Mutating an antibody Fv against a colicin D immunity domain protein

The target was a colicin D immunity protein domain-containing protein from Halobacteria.

Target sequence: MNDKDIIQKYSKLIQRFIQNETTASEFSDEYLDEFIEEDGEFSEETYEILQNMFAEAEAYCENPELRGERDIGEAELRNVATETATKLEQRLKDTDC

Starting heavy (HC) and light (LC) chains, each numbered sequentially: VH: EVQLQQSGAELVRPGASVKLSCTASGFSVRGLLLHWVKQRPEQGLEWIGRIVMFIGLIRYAPKFQDKATITADTSSNTAYLQLSSLTSEDTAVYYCTRMLRRKRWSGVYWGQGTTLTVSS VL: DIQMTQTTSSLSASLGDRVTISCRASQDVSNYLNWYQQKPDGTVKLLIYYASNLYSGVPSRFSGSGSGTDYSLTISNLEQEDIATYFCQQTYAFPFTFGGGTKVEIK

This is the structural model for those sequences.
Amino acid sequence: MNDKDIIQKYSKLIQRFIQNETTASEFSDEYLDEFIEEDGEFSEETYEILQNMFAEAEAYCENPELRGERDIGEAELRNVATETATKLEQRLKDTDC
Amino acid sequence: EVQLQQSGAELVRPGASVKLSCTASGFSVRGLLLHWVKQRPEQGLEWIGRIVMFIGLIRYAPKFQDKATITADTSSNTAYLQLSSLTSEDTAVYYCTRMLRRKRWSGVYWGQGTTLTVSS
Amino acid sequence: DIQMTQTTSSLSASLGDRVTISCRASQDVSNYLNWYQQKPDGTVKLLIYYASNLYSGVPSRFSGSGSGTDYSLTISNLEQEDIATYFCQQTYAFPFTFGGGTKVEIK
Repeated sequence: MNDKDIIQKYSKLIQRFIQNETTASEFSDEYLDEFIEEDGEFSEETYEILQNMFAEAEAYCENPELRGERDIGEAELRNVATETATKLEQRLKDTDC
Repeated sequence: EVQLQQSGAELVRPGASVKLSCTASGFSVRGLLLHWVKQRPEQGLEWIGRIVMFIGLIRYAPKFQDKATITADTSSNTAYLQLSSLTSEDTAVYYCTRMLRRKRWSGVYWGQGTTLTVSS
Repeated sequence: DIQMTQTTSSLSASLGDRVTISCRASQDVSNYLNWYQQKPDGTVKLLIYYASNLYSGVPSRFSGSGSGTDYSLTISNLEQEDIATYFCQQTYAFPFTFGGGTKVEIK
């Protein structure tokens, strides 16, 4: 699987969340499960984008009473997801042109 | 084949520091997320923290924030657990493990454990 | 922190018995609950993840059940190799926490 295929796969996951087709918990679960088993061949630039999103998805804690200093809620997760989607879109343009 | 190989047993004096290691073989750095777990016979298992090796992202259990320092050397696929100001409470077996959080689990591995004895 | 309690610290059973090990969380962990086996030599293996999913390579006599705060591991036909200590673990929230363990012995 190359950069284009990887970017399209993760962008689809992220867009479903941004468009409220999945909950924050469902998105976090799906992203973490998909990324931790990822063994495709793609650039380090793409990998860095994806693993940053992984770190933020892992920090998501649904229950505010259980959030530690380094945990985030849904609003923060949505902000990072939007930023990640933008970075992936730019990355796709860089690989095509 | 993926393996987590831990460093050998340690016997140290109170007040000293020790650095334990865990080396992953047969494993891509990209998927390498390692946890440290402490086991004392009468206290059970305690999660110390974890590192996402590629980006150096570290999280500690609050109980261990002032006791433990987790580091890594990605060129050798090795994670380290440093324990400072050792006391008898630090006597335990320490495991490194790749454990997950979510609904689909594959690639879960445990190291063989490292026995640490803190004795005067 | 979420506390995990295994009330039974030790049990003895006969070969072929059905054995059930219980685990209670101090609050809802939404099935983010795993079961581990630790052999007497210290070797640790994952048995069950997400409350009820059998990990690859684990014999089908192992099963997990429960939800919310109450979870169980069942061994349907106890074998000699099942002599071990069994731990539950929650991964719902950091810090991850373990039950105190249940040691299984053969009569």

Binding was never measured; all structures and outcomes here were computed predictions.

Variant 1. The starting design, the first template, received HC arginine 50 to asparagine and arginine 59 to tyrosine. These CDR-H2 arginines had formed salt bridges with target Glu58 and Asp71, respectively. The mutations made predicted binding far worse. Both bridges vanished and the pose shifted, although HC Tyr59 still lay against target Arg70. This acidic patch probably needed positive partners.

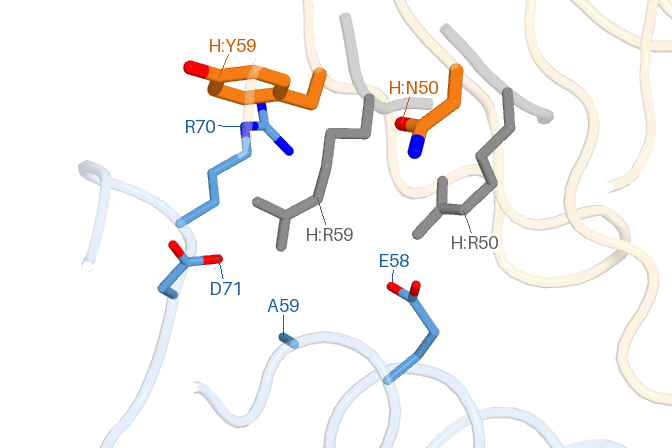
HC arginine 50 to asparagine and arginine 59 to tyrosine, with old side chains gray, new ones orange, and target Glu58, Arg70 and Asp71 blue. The close-ups each come from a single predicted structure, whose polar contacts are dashed; only those that persist from model to model count as bonds in the text.

Variant 2. LC tyrosine 32 to phenylalanine was paired with LC tyrosine 92 to aspartate. The first tyrosine had hydrogen-bonded to target Asp29, and the second had touched target Leu66. Relative to the template, predicted affinity fell sharply. No reliable pose emerged, but losing a hydroxyl and adding negative charge near an acidic target were both plausible costs.

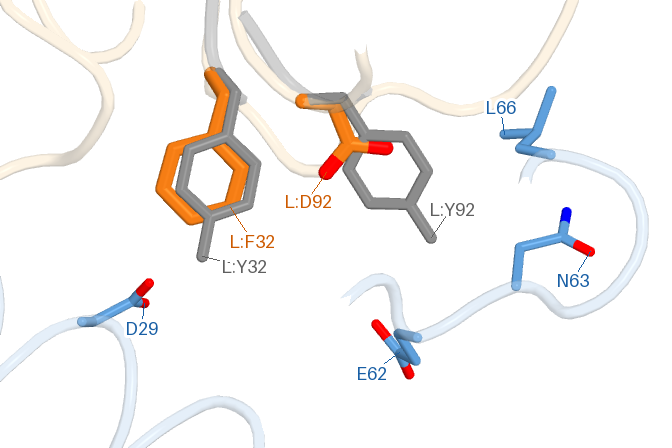
LC tyrosine 32 to phenylalanine and tyrosine 92 to aspartate, overlaid on the template's pose near target Asp29 and Leu66.

Variant 3. HC arginine 59 to leucine and LC tyrosine 92 to glutamate changed residues that had contacted target Arg70 and Asp71, and target Leu66, respectively. The Fv ended up a weaker predicted binder. LC Glu92 still reached target Leu66, but HC Leu59 only grazed target Arg70, and its missing salt bridge may have contributed.

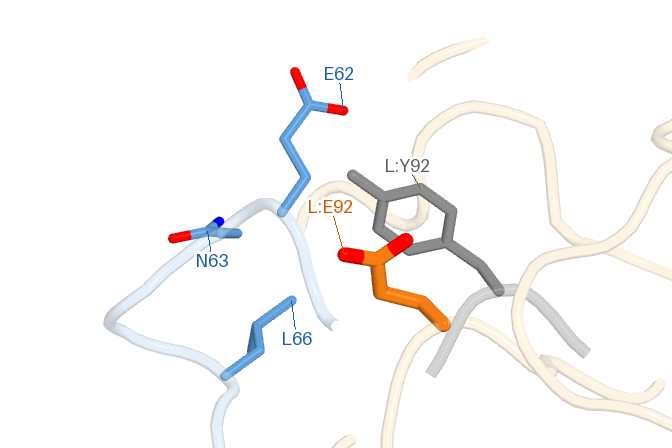
LC tyrosine 92 to glutamate, beside target Glu62, Asn63 and Leu66.

Variant 4. The HC received arginine 30 to isoleucine, isoleucine 58 to aspartate and arginine 59 to glutamine. HC Arg30 had contacted target Phe42, Glu44 and Tyr47; the other two had hydrogen-bonded to target Arg70. Modelled binding became much worse. HC Ile30 nestled among aromatic rings and HC Asp58 paired with target Arg70, apparently too little to replace the arginines' bridges to target Glu44 and Asp71.

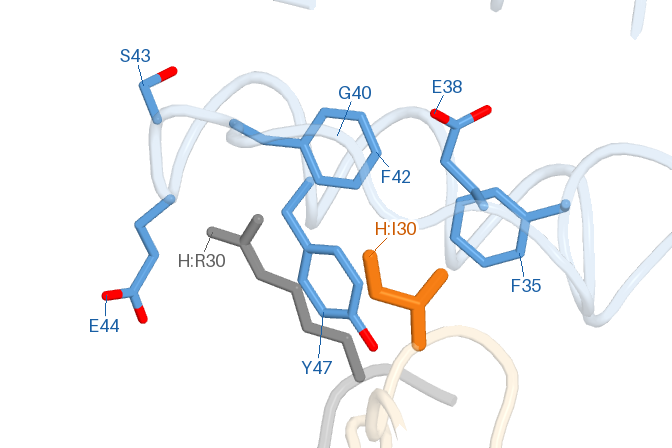
HC arginine 30 to isoleucine, among target Phe35, Phe42, Glu44 and Tyr47.

Variant 5. HC arginine 30 to glutamate, HC arginine 104 to glutamine and LC tyrosine 32 to aspartate came together. The old residues had engaged target Glu44, the Asp33/Glu34 pair and Asp29, respectively. Expected affinity dropped far below the template's. The Fv could not be placed with confidence, possibly because the new carboxylates repelled the target's own.

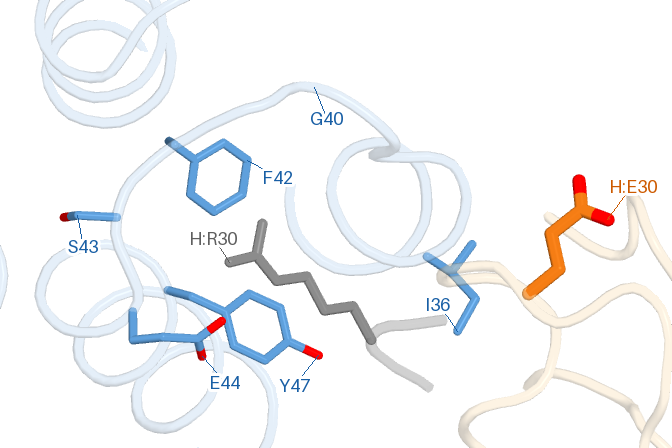
HC arginine 30 to glutamate, overlaid on the template's pose near target Phe42, Glu44 and Tyr47.

Variant 6. HC arginine 104 to lysine and serine 106 to tyrosine altered CDR-H3. The arginine had bridged target Asp33 and Glu34, and the serine had hydrogen-bonded to target Glu37. The result was a weaker binder in the prediction. HC Lys104 touched target Asp33 without either bridge, and HC Tyr106 merely brushed target Glu37, suggesting that hydrogen-bond geometry mattered alongside charge.

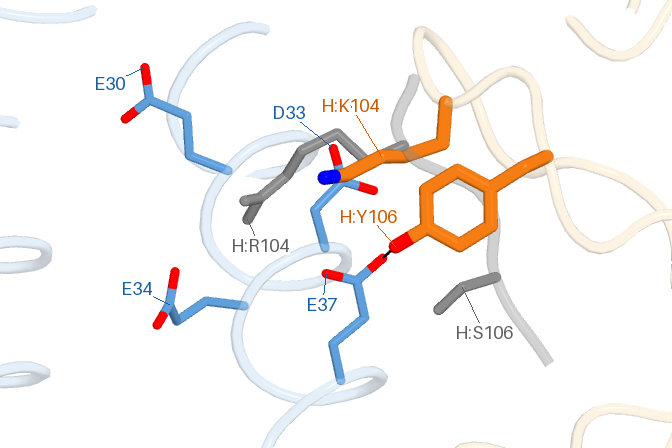
HC arginine 104 to lysine and serine 106 to tyrosine, facing target Asp33, Glu34 and Glu37.

Variant 7. The HC received valine 29 to serine, valine 52 to isoleucine and tryptophan 105 to tyrosine. Only HC Val52 had held a steady contact, with target Phe54. The mutations improved predicted binding, and this variant became the template. HC Ser29 hydrogen-bonded to the backbone of target Ile36, HC Ile52 covered target Phe54 and Ala55, and HC Tyr105 skimmed target Asp33. The added hydroxyl and broader hydrophobic contact may both have helped, though neither was tested alone.

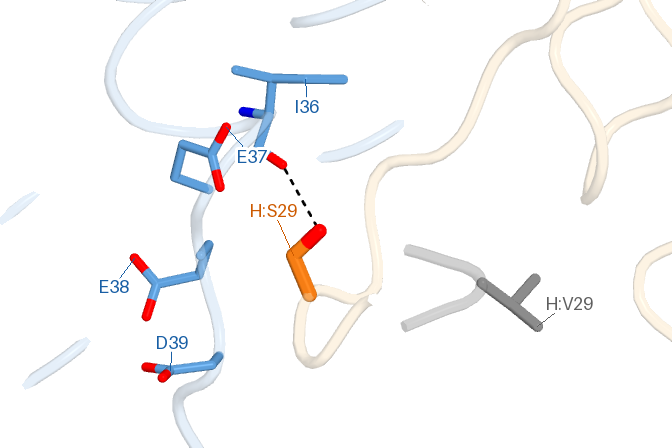
HC valine 29 to serine near target Ile36 and Glu37, with the earlier binder overlaid on the variant's pose.

Variant 8. HC glycine 107 to leucine accompanied LC alanine 93 to glycine. The glycine had lightly touched target Glu37, and the alanine had rested against target Leu66. Computed affinity was greatly lowered. No dependable pose remained to explain this; leucine might have crowded CDR-H3, or removing alanine's methyl group might have loosened CDR-L3.

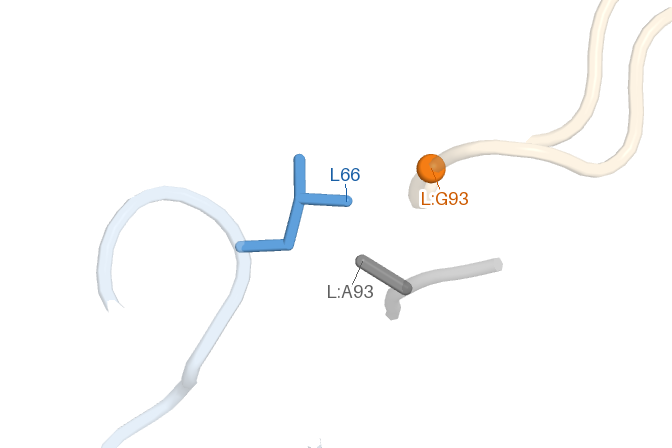
LC alanine 93 to glycine, beside target Leu66.

Variant 9. HC arginine 50 to glutamine and isoleucine 52 to arginine replaced the partners of target Glu58 and of target Phe54 and Ala55. The Fv came out a weaker predicted binder. HC Gln50 hydrogen-bonded to target Glu58, while HC Arg52 took over the salt bridge and kept both hydrophobic neighbours. The charge was perhaps less comfortable on that nonpolar patch.

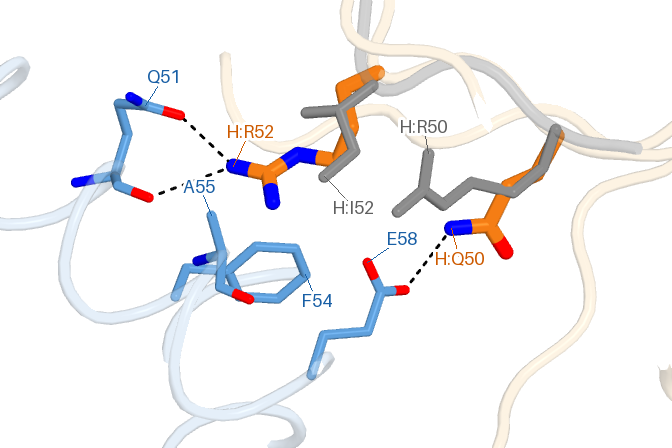
HC arginine 50 to glutamine and isoleucine 52 to arginine, near target Phe54, Ala55 and Glu58.

Variant 10. HC arginine 102 to leucine was tried alone. The arginine had bridged target Asp29 and hydrogen-bonded to target Ser28 and the backbones of Ala57 and Tyr60. The mutation made modelled binding better and joined the template. HC Leu102 had no steady target contact, so the contacts did not readily explain the gain. Reduced repulsion within a run of four basic residues was one possibility.

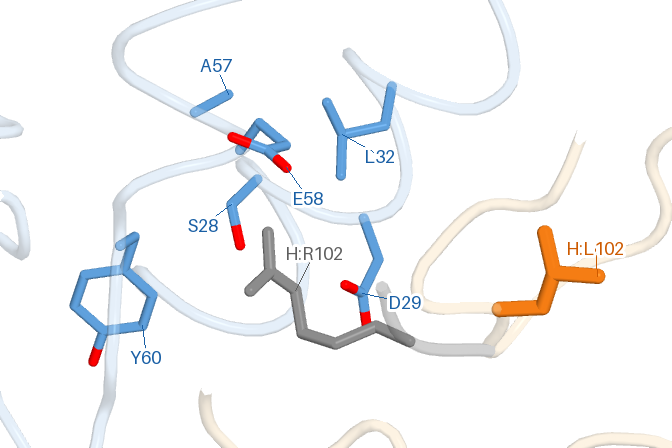
HC arginine 102 to leucine, with target Ser28, Asp29, Ala57 and Tyr60.

Variant 11. HC isoleucine 52 to tryptophan, HC arginine 104 to phenylalanine and LC glutamine 27 to asparagine were combined. Their respective target partners had been Phe54 and Ala55, Glu30 and Asp33, and Leu66. Predicted affinity fell relative to the template. HC Trp52 traded target Ala55 for Phe35, HC Phe104 lacked the bridge to target Glu30, and LC Asn27 kept its contact. Excess bulk or lost charge could have been responsible.

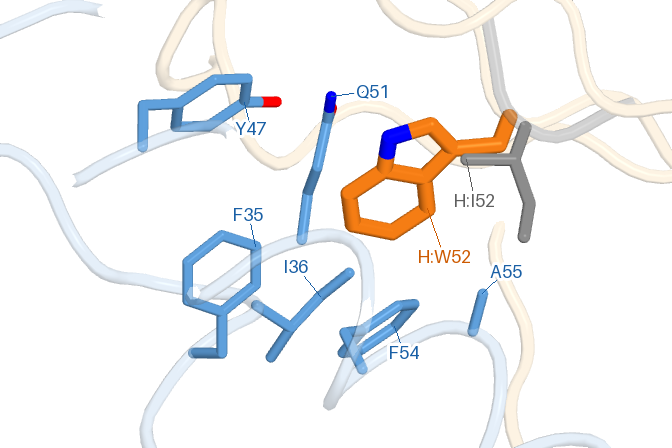
HC isoleucine 52 to tryptophan, near target Phe35, Phe54 and Ala55.

Variant 12. LC alanine 93 to methionine lengthened a side chain that had rested on target Leu66. The Fv ended up a far weaker binder by prediction. Methionine kept that contact, but LC Ile2 lost its own with the same leucine, suggesting little spare room in this corner.

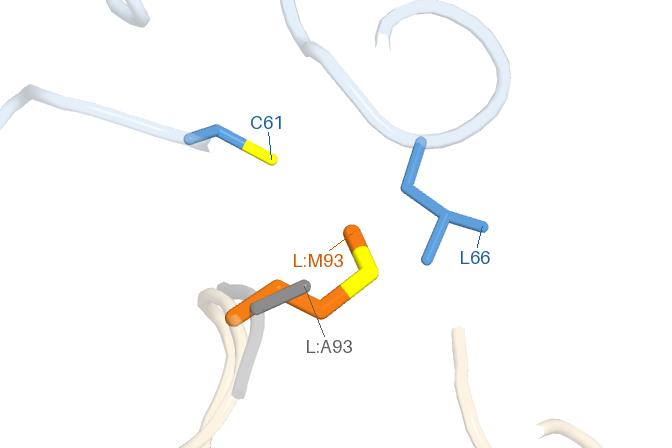
LC alanine 93 to methionine, beside target Cys61 and Leu66.

Variant 13. LC tyrosine 32 to histidine changed a residue that had both leaned on and hydrogen-bonded to target Asp29. This worsened computed binding. Histidine preserved the hydrogen bond but lost the packing, so tyrosine's larger ring probably mattered.

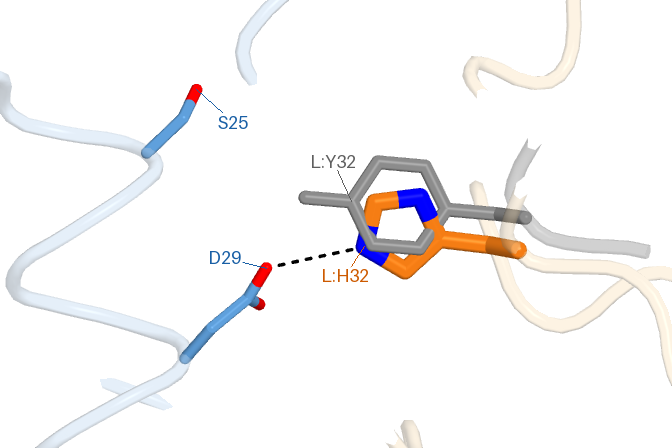
LC tyrosine 32 to histidine, near target Ser25 and Asp29.

Variant 14. HC leucine 100 to valine came with HC lysine 103 to arginine. The leucine had touched target Leu32 and Ile36, and the lysine target Asp29. Predicted affinity rose, and both mutations entered the template. HC Val100 contacted target Leu32, Ile36 and Phe54, while HC Arg103 bridged target Asp29 and reached Glu26. A snugger hydrophobic fit, the new ion pair, or both may have helped.

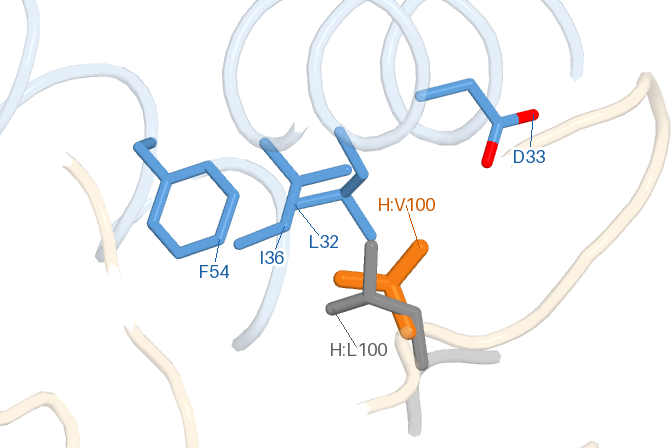
HC leucine 100 to valine, among target Leu32, Ile36 and Phe54.

Variant 15. The HC received glycine 56 to aspartate, tyrosine 105 to threonine and serine 106 to leucine. The glycine had lacked a steady partner, the tyrosine had grazed target Asp33, and the serine had hydrogen-bonded to that aspartate and touched target Glu37. The result was a much weaker modelled binder. The first two positions gained no contacts, and HC Leu106 lost the hydrogen bond and the glutamate contact. That loss or the added negative charge likely hurt.

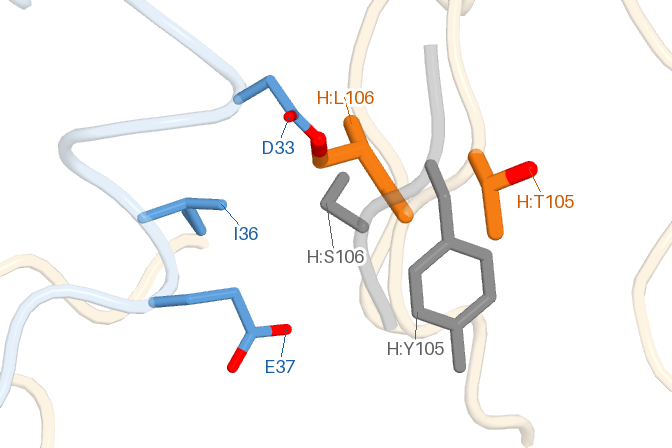
HC tyrosine 105 to threonine and serine 106 to leucine, facing target Asp33, Ile36 and Glu37.

Variant 14 was the best overall, predicted to bind far better than the starting design. It carried the new HC residues Ser29, Ile52, Val100, Leu102, Arg103 and Tyr105, with the LC unchanged.

Final sequences: VH: EVQLQQSGAELVRPGASVKLSCTASGFSSRGLLLHWVKQRPEQGLEWIGRIIMFIGLIRYAPKFQDKATITADTSSNTAYLQLSSLTSEDTAVYYCTRMVRLRRYSGVYWGQGTTLTVSS VL: DIQMTQTTSSLSASLGDRVTISCRASQDVSNYLNWYQQKPDGTVKLLIYYASNLYSGVPSRFSGSGSGTDYSLTISNLEQEDIATYFCQQTYAFPFTFGGGTKVEIK

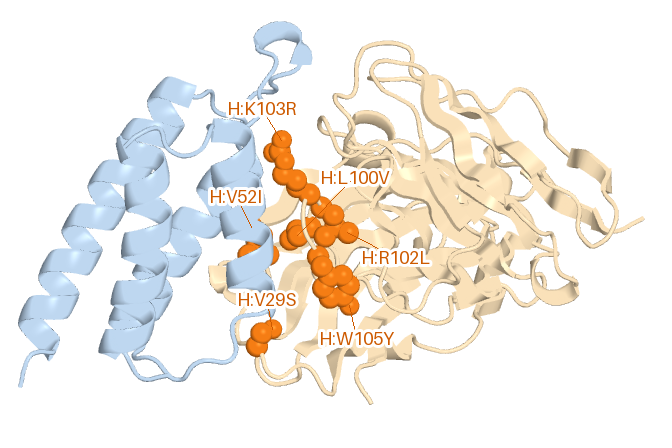
The final complex, with the target pale blue, the binder pale orange and the mutated side chains as orange spheres.

The predictions favored arginines facing the target's acids: HC Arg30 at Glu44, Arg50 at Glu58, Arg59 at Glu58 and Asp71, Arg98 at Glu37, Arg101 and Arg103 at Asp29, and Arg104 at Glu34. Charge did not help everywhere, since leucine outperformed arginine at HC 102. Medium-sized branched side chains at HC 52 and 100 suited the hydrophobic patch of target Leu32, Ile36, Phe54 and Ala55. Serines at HC 29 and 106 supplied hydrogen bonds, LC Tyr32 offered target Asp29 both a ring and a hydroxyl, and the small LC Ala93 fitted beside target Leu66.

The predictions disfavored variants that added acidic residues, replaced the arginines at HC 30, 50, 59 or 104, or put bulky groups at HC 52, 106 or 107, though those lessons came from combined mutations. Single mutations gave the clearest warnings, against methionine at LC 93 and histidine at LC 32.